# Reading the interface between a minibinder and RpoE

A phenylalanine near the end of a helix in RpoE, from Bacteroidales, offered its ring to two helices of a 77-residue minibinder. All structures and outcomes described here are model predictions, and none was measured experimentally.

Target sequence: MNVASEEVSNIFVKLQKGDEEAFSFFYKFFINDMYAYGKSLGVEDDYVMDAIQDVFLKIFFNKPRFNSVAHFKFFLLKSLKNKLYDFFRYKPFSNTTDIQHDAFNFSIKTTILDEIIEDEDRVVIQQKIEKLLNSLSPLQKEAVYLRYIQELEYAQISEMMGRNETSIRKLVSQAINKIRKENATLPSIIFIILLFKGF

Starting binder: MSRKNLKRRLEIYAELFFLFLRILRRKFRKKRSRLGNSELEREIEKSGLFKKFRRLLRNFRRGEGFFELVRFIEELE

Predicted starting complex, target first:
Amino acid sequence: MNVASEEVSNIFVKLQKGDEEAFSFFYKFFINDMYAYGKSLGVEDDYVMDAIQDVFLKIFFNKPRFNSVAHFKFFLLKSLKNKLYDFFRYKPFSNTTDIQHDAFNFSIKTTILDEIIEDEDRVVIQQKIEKLLNSLSPLQKEAVYLRYIQELEYAQISEMMGRNETSIRKLVSQAINKIRKENATLPSIIFIILLFKGF
Amino acid sequence: MSRKNLKRRLEIYAELFFLFLRILRRKFRKKRSRLGNSELEREIEKSGLFKKFRRLLRNFRRGEGFFELVRFIEELE
Repeated sequence: MNVASEEVSNIFVKLQKGDEEAFSFFYKFFINDMYAYGKSLGVEDDYVMDAIQDVFLKIFFNKPRFNSVAHFKFFLLKSLKNKLYDFFRYKPFSNTTDIQHDAFNFSIKTTILDEIIEDEDRVVIQQKIEKLLNSLSPLQKEAVYLRYIQELEYAQISEMMGRNETSIRKLVSQAINKIRKENATLPSIIFIILLFKGF
Repeated sequence: MSRKNLKRRLEIYAELFFLFLRILRRKFRKKRSRLGNSELEREIEKSGLFKKFRRLLRNFRRGEGFFELVRFIEELE
């Protein structure tokens, strides 16, 4: 079920009216995307889950309004990133050092492939994907991730990463060109997965 | 853990958190019916119940304390 489905749109109307079952639906609908993004930022599981809880706590009580399901998803991901950054700022020195190191190393988790690839092939496929992604800068990785895995619009990614839209488009274009040059003869399911599922 | 198993566990954690929020809102609104939503949220945070739930859920995510979490939720109801 995707963000644009008629079923999701009907539930979204109910959410905007304060429906608690609609809240529960969207919490379950988006928690996987939020968790994946938090982990891609290099953050430890407990902090990611605490931040997700904080984001939804605010929504549960304050019931903010959103223009669309897509706008809501953007709000959730941006709120998550902001809470994780605030957490880094307030941690003790020893913990702050660990989190800052993880936050500087944006990586795309390959767990999306677990559903498609059998266990004995997973190591080989993960190594290929890892090598491909390691050719990208952290900014290129995040821009491509937000564009194709999270399906955000360039204007939203601009707000998310604090860079103008032209810069984001350039990061994405450079990343795609590098991927194509290094995998020009790659007709594999890996390339299809990267393009359709956002890696 | 496979992606299907991870997805299912994350959804369970979301359901437990949602259940907890509903119970807290109901109990605190009955006792403090004049409070606005922001004031209610602050009262719940001051109670320490959110902090305790977060710790118990964290333990449950780590494969521990299932009965402790269930008991906490049941006693809260």

That phenylalanine, F61, formed a hydrophobic patch with target F23, L57 and F60. Binder helix 1 ran from target Y35 to this patch, helix 2 covered F61, and helix 3 faced the target's acidic D46, D50 and D54. Each design made swaps in the working design, the best binder up to that point.

## Design 1: F50H+R54T

Binder F50 rested on target L57, while R54 formed salt bridges with target D50 and D54 and a hydrogen bond to Q53. The pair was predicted to be harmful. H50 kept L57 and hydrogen-bonded to D54, but T54 only grazed the target. Losing the charge pairing probably outweighed the new bond.

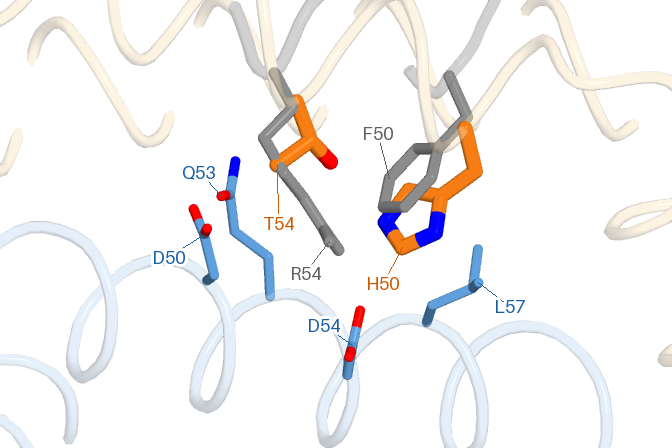
R54T and F50H near target D50, Q53, D54 and L57, with old side chains gray, new ones orange and target residues blue. Each close-up shows one of several predicted models, with close polar atoms joined by dashes; the discussion ignores those that don't recur across predictions.

## Design 2: E41M

Binder E41 lay against target L57 and F61 and formed a salt bridge with K58. This swap was predicted to be helpful and entered the working design. M41 touched the same residues without the salt bridge, suggesting that a nonpolar chain suited this largely hydrophobic spot better.

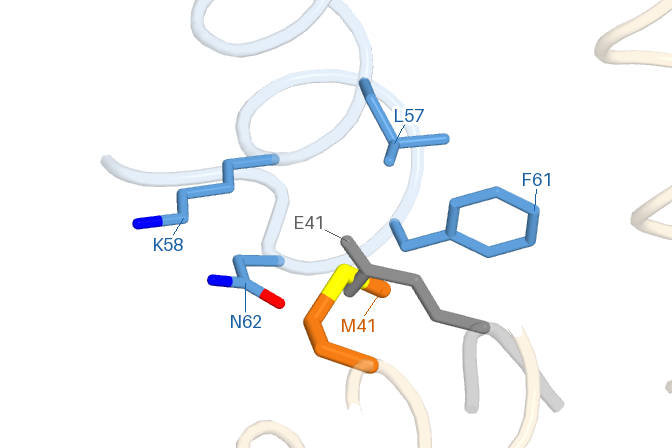
E41M beside target L57, K58, F61 and N62.

## Design 3: E15R+F17P+R32V

Binder E15 paired with target K28, F17 touched target Y27, Q53 and L57, and loop residue R32 sat near target K63. Together the swaps were predicted to be very harmful. No reliable binding arrangement emerged. Proline may have disrupted helix 1, and arginine may have repelled K28.

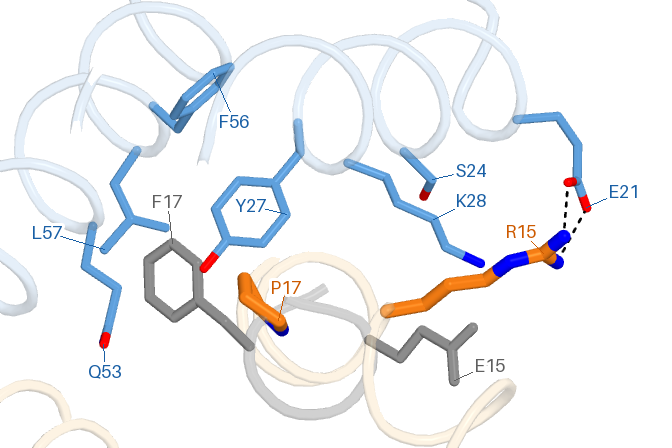
E15R and F17P with target Y27, K28, Q53 and L57.

## Design 4: R3N+L21I

Binder R3 brushed target T111, I112 and E115, while L21 nestled among target F23, L57 and F60. The prediction was strongly harmful. N3 made no lasting contact, and I21 kept only F60. Isoleucine's branch near the backbone may have fitted poorly, though neither swap was tested alone.

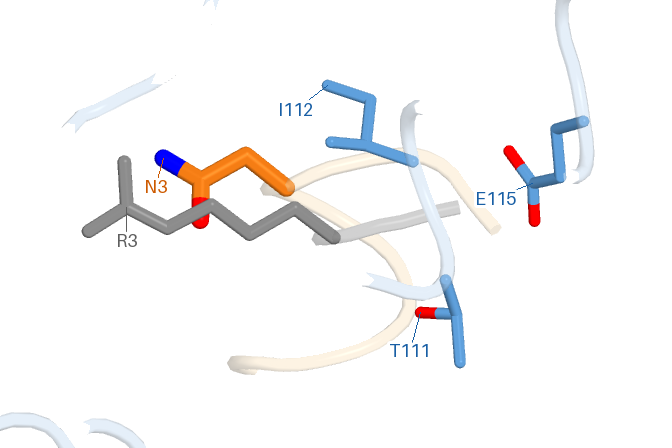
R3N near target T111, I112 and E115.

## Design 5: K7N+R61L

Binder K7 touched target N32, and R61 paired with target D46 while leaning on M49. These swaps were predicted to be very harmful. N7 hydrogen-bonded to N32, but L61 lost the salt bridge and scarcely reached M49. Removing a positive charge beside the acidic patch was a plausible cause.

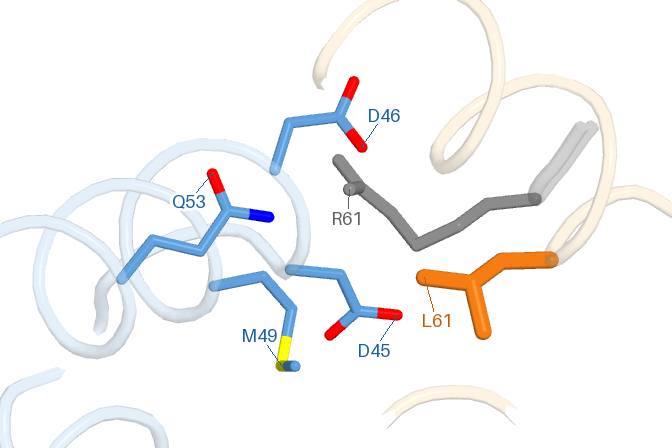
R61L with target D45, D46, M49 and Q53.

## Design 6: E11F+F17Y+I44S

Binder E11 touched target K28, F17 met target Y27, Q53 and L57, and I44 rested on target F61. The combination was predicted to be severely harmful. The binder could not be placed with confidence, so contacts offered no explanation. Burying a hydroxyl at position 17 or 44 may have been costly.

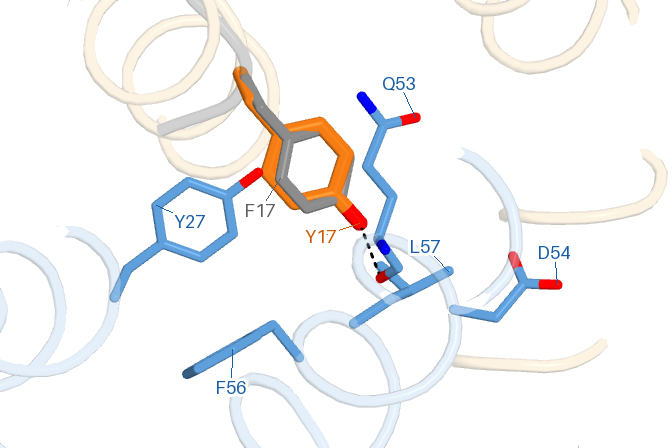
F17Y among target Y27, Q53, F56 and L57.

## Design 7: L21V+R32K

Binder L21 contacted target F23, L57 and F60, and R32 lay near the like-charged target K63. This pair was predicted to be harmful. V21 retained only F60, and K32 had no stable partner. Valine was probably too short to span the patch.

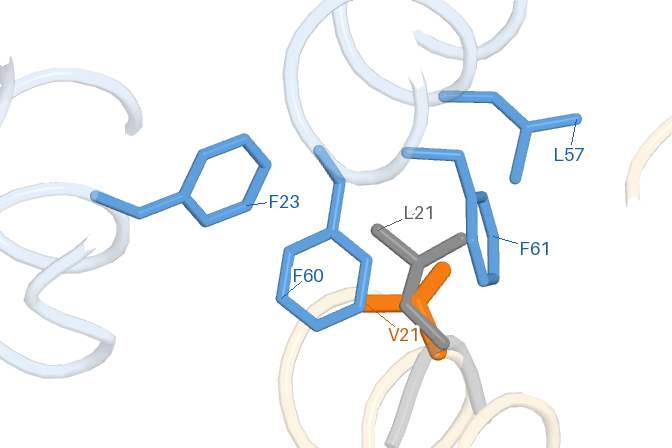
L21V facing target F23, L57, F60 and F61.

## Design 8: R25Y+N37E

Binder R25 paired with target E20 and lay across F60 and F61, while N37 touched target N62. Predicted to be helpful, both swaps joined the working design. Y25 gave up the salt bridge but touched target F60, F61 and K63, and E37 stayed against N62. An aromatic ring may have suited the phenylalanines, although either swap could have supplied the gain.

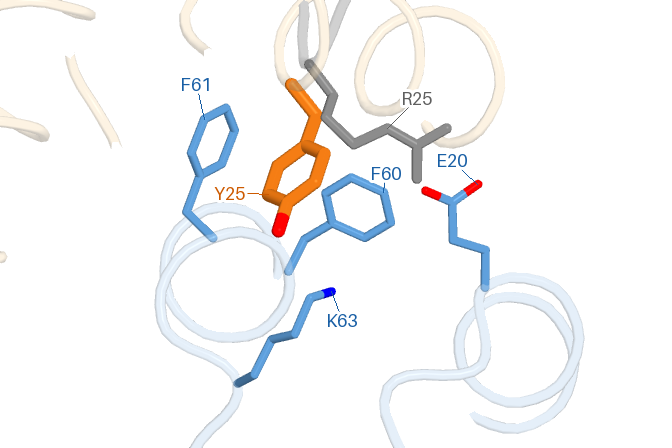
R25Y with target E20, F60, F61 and K63.

## Design 9: L24Q

Binder L24 leaned on target F61. Glutamine here was predicted to be very harmful. Q24 made no steady contact, and binder L21 lost target F23. A polar amide probably unsettled the surrounding hydrophobic cluster.

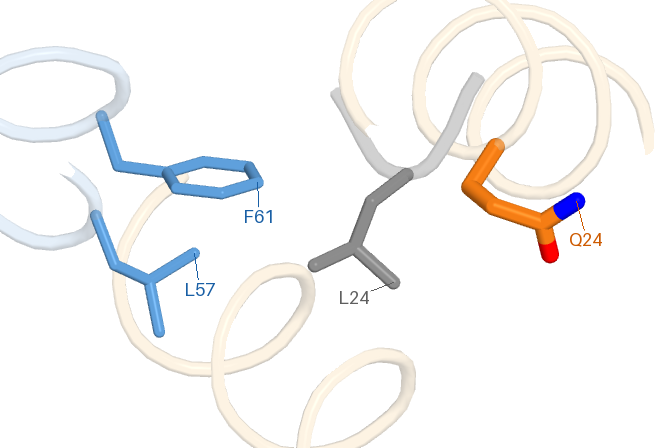
L24Q near target L57 and F61.

## Design 10: E15K+L21F+R58V

Binder E15 paired with target K28, L21 sat in the hydrophobic patch, and R58 formed salt bridges with target D46 and D50. The set was predicted to be strongly harmful. No trustworthy complex resulted, leaving charge repulsion, crowding by phenylalanine and lost salt bridges as possible causes.

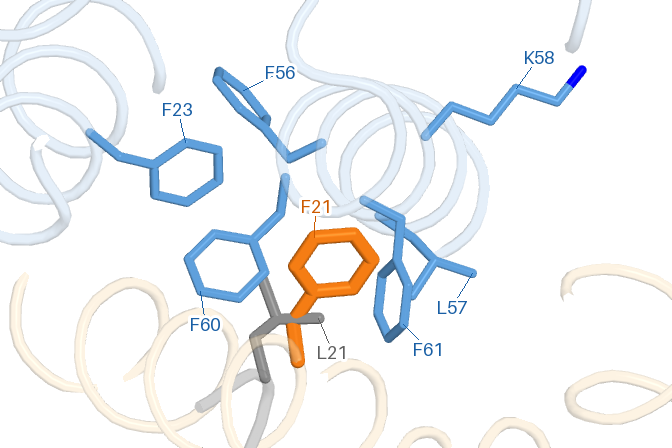
L21F laid onto the earlier design's pose, among target F23, L57, F60 and F61.

## Design 11: I44F

Binder I44 touched target F61. The swap was predicted to be harmless, but it brought no gain and was not kept. F44 still met F61, and binder E37 gained contact with that ring, while binder F18, L21 and L24 each lost some contact with the patch. These shifts may have cancelled out.

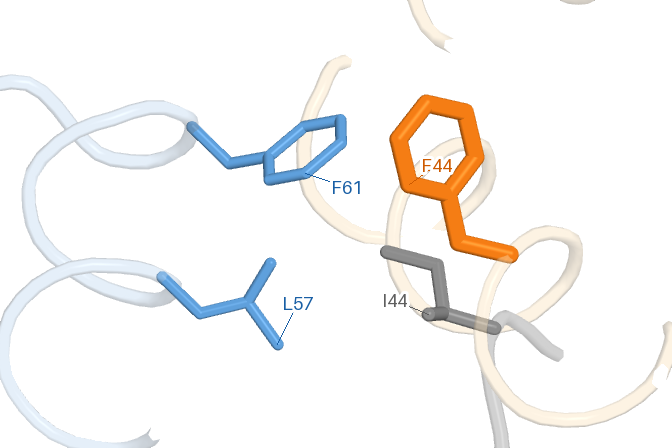
I44F beside target L57 and F61.

## Design 12: L6T+L10Y+A14G

Binder L6 touched target Y35, L10 sat among target I31, N32, Y35 and M49, and A14 faced target Y27. Changing all three was predicted to be very harmful. The binder's placement became uncertain. Threonine and glycine may have weakened helix 1, and tyrosine may have been too bulky.

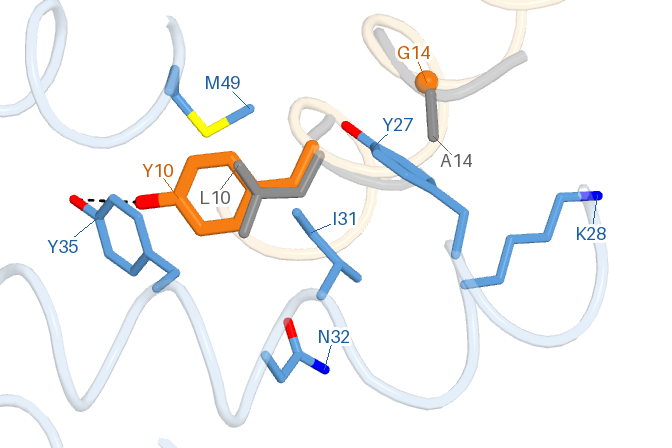
L10Y and A14G with target Y27, I31, N32, Y35 and M49.

## Design 13: Y13D

Binder Y13 lay against target M49. Aspartate was predicted to be harmful. D13 still reached M49, but binder E11, F18 and L24 lost target K28, F60 and F61, respectively. A small charged group probably covered methionine less well than a ring.

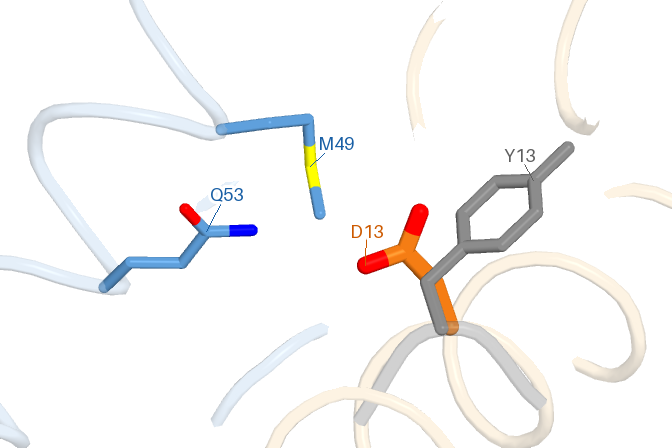
Y13D near target M49 and Q53.

## Design 14: K7N+L21V+E37H

Binder K7 touched target N32, L21 spanned target F23, L57 and F60, and E37 met target N62. The predicted effect was very harmful. N7 kept N32 and H37 hydrogen-bonded to N62, but V21 again held only F60. Poor filling of the patch likely contributed, though it did not explain the larger loss than in design 7.

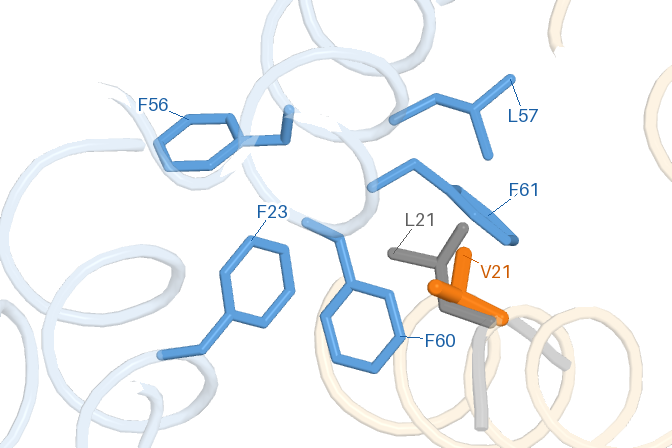
L21V among target F23, F56, L57, F60 and F61.

## Design 15: L24M+R58K

Binder L24 touched target F61, and R58 paired with target D46 and D50. The swaps were predicted to be harmless, leaving the working design unchanged. K58 kept the D50 salt bridge, while M24 had no persistent contact. Since Q24 had also lost F61, nonpolar character at position 24 may have mattered more than that contact.

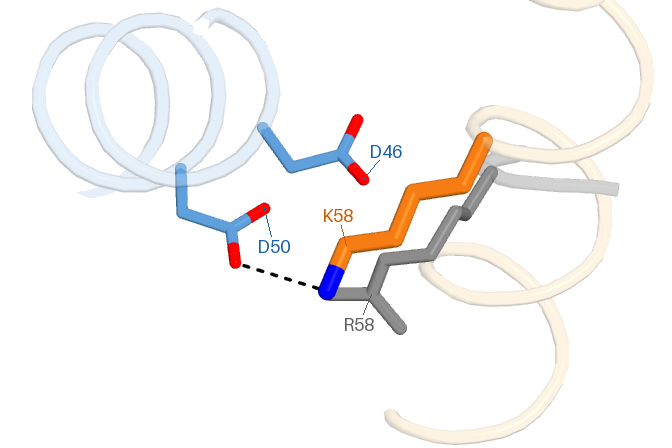
R58K opposite target D46 and D50.

## Design 16: Y13D+F18L+E45L

Binder Y13 touched target M49, F18 met target E20, F23, S24 and F60, and E45 had no steady target partner. The trio was predicted to be helpful and was carried forward. D13 kept M49, L18 settled against target F23, S24, Y27 and K28, and L45 still lacked a partner. Because Y13D alone had been harmful, the gain probably involved a better fit by L18, an indirect effect of L45, or both.

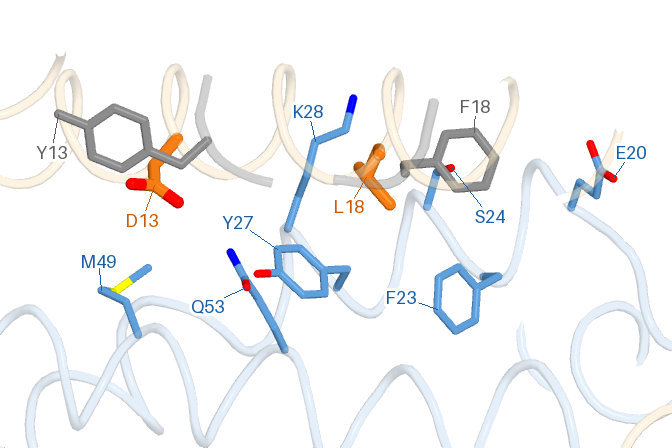
F18L and Y13D with target F23, S24, Y27, K28 and M49.

## Design 17: L10Y+F17V+R58K

Binder L10 touched target N32, Y35 and M49, F17 met target Y27, Q53 and L57, and R58 paired with target D50. This combination was predicted to be very harmful. Y10 traded N32 for target I31, V17 lost L57, and binder L6 slipped off Y35. K58 kept its salt bridge, so the size changes in helix 1 were the likelier cause.

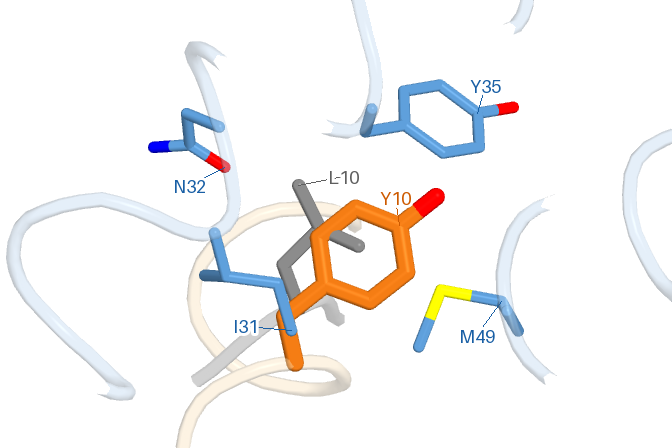
L10Y among target I31, N32, Y35 and M49.

## Design 18: E15L+E37M+R61L

Binder E15 and R61 formed salt bridges with target K28 and D46, respectively, and E37 touched target F61. Making them nonpolar was predicted to be severely harmful. No dependable arrangement was found, perhaps because leucine could replace neither charge pair.

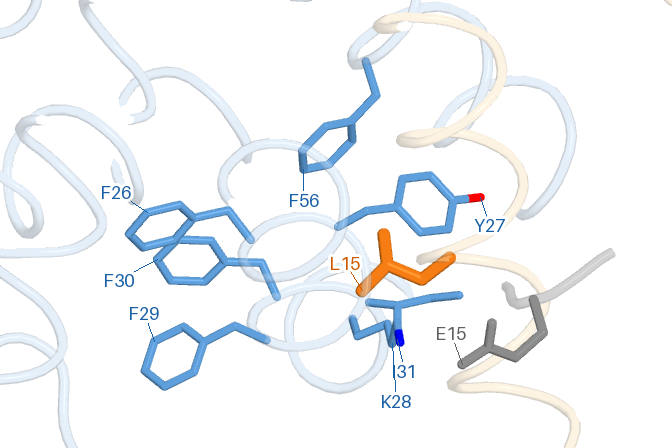
E15L laid onto the earlier design's pose, near target Y27, K28 and I31.

## The final design: Y13D+F18L+R25Y+N37E+E41M+E45L

Design 16 was the best overall, predicted to be far better than the start, with a confidently modelled interface.

Final binder: MSRKNLKRRLEIDAELFLLFLRILYRKFRKKRSRLGESELMREILKSGLFKKFRRLLRNFRRGEGFFELVRFIEELE

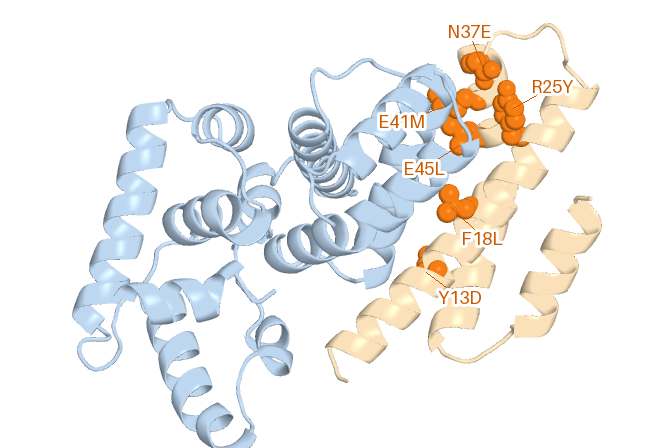
The whole final complex, with the target pale blue, the binder pale orange and side chains that differ from the start as orange spheres.

## What RpoE wanted from a binder

The predictions favored closely fitted hydrophobic side chains along binder helix 1: L6 and L10 at target Y35, A14, F17 and L18 around target Y27, and L21 among target F23, L57 and F60. Binder Y25, M41 and I44 covered target F61. Methionine at 41 was the only gain isolated to one swap, and position 44 also tolerated phenylalanine.

Around this core, they favored complementary charges, with binder E15 facing target K28 and binder R54, R58, R61 and R62 facing target D46, D50 and D54. Lysine appeared acceptable at position 58.

They disfavored glutamine at binder position 24 and, on its own, aspartate at 13. Every design that replaced binder L10, E15, F17 or L21, or removed a positive charge from helix 3, also fared worse, although those swaps always came with others.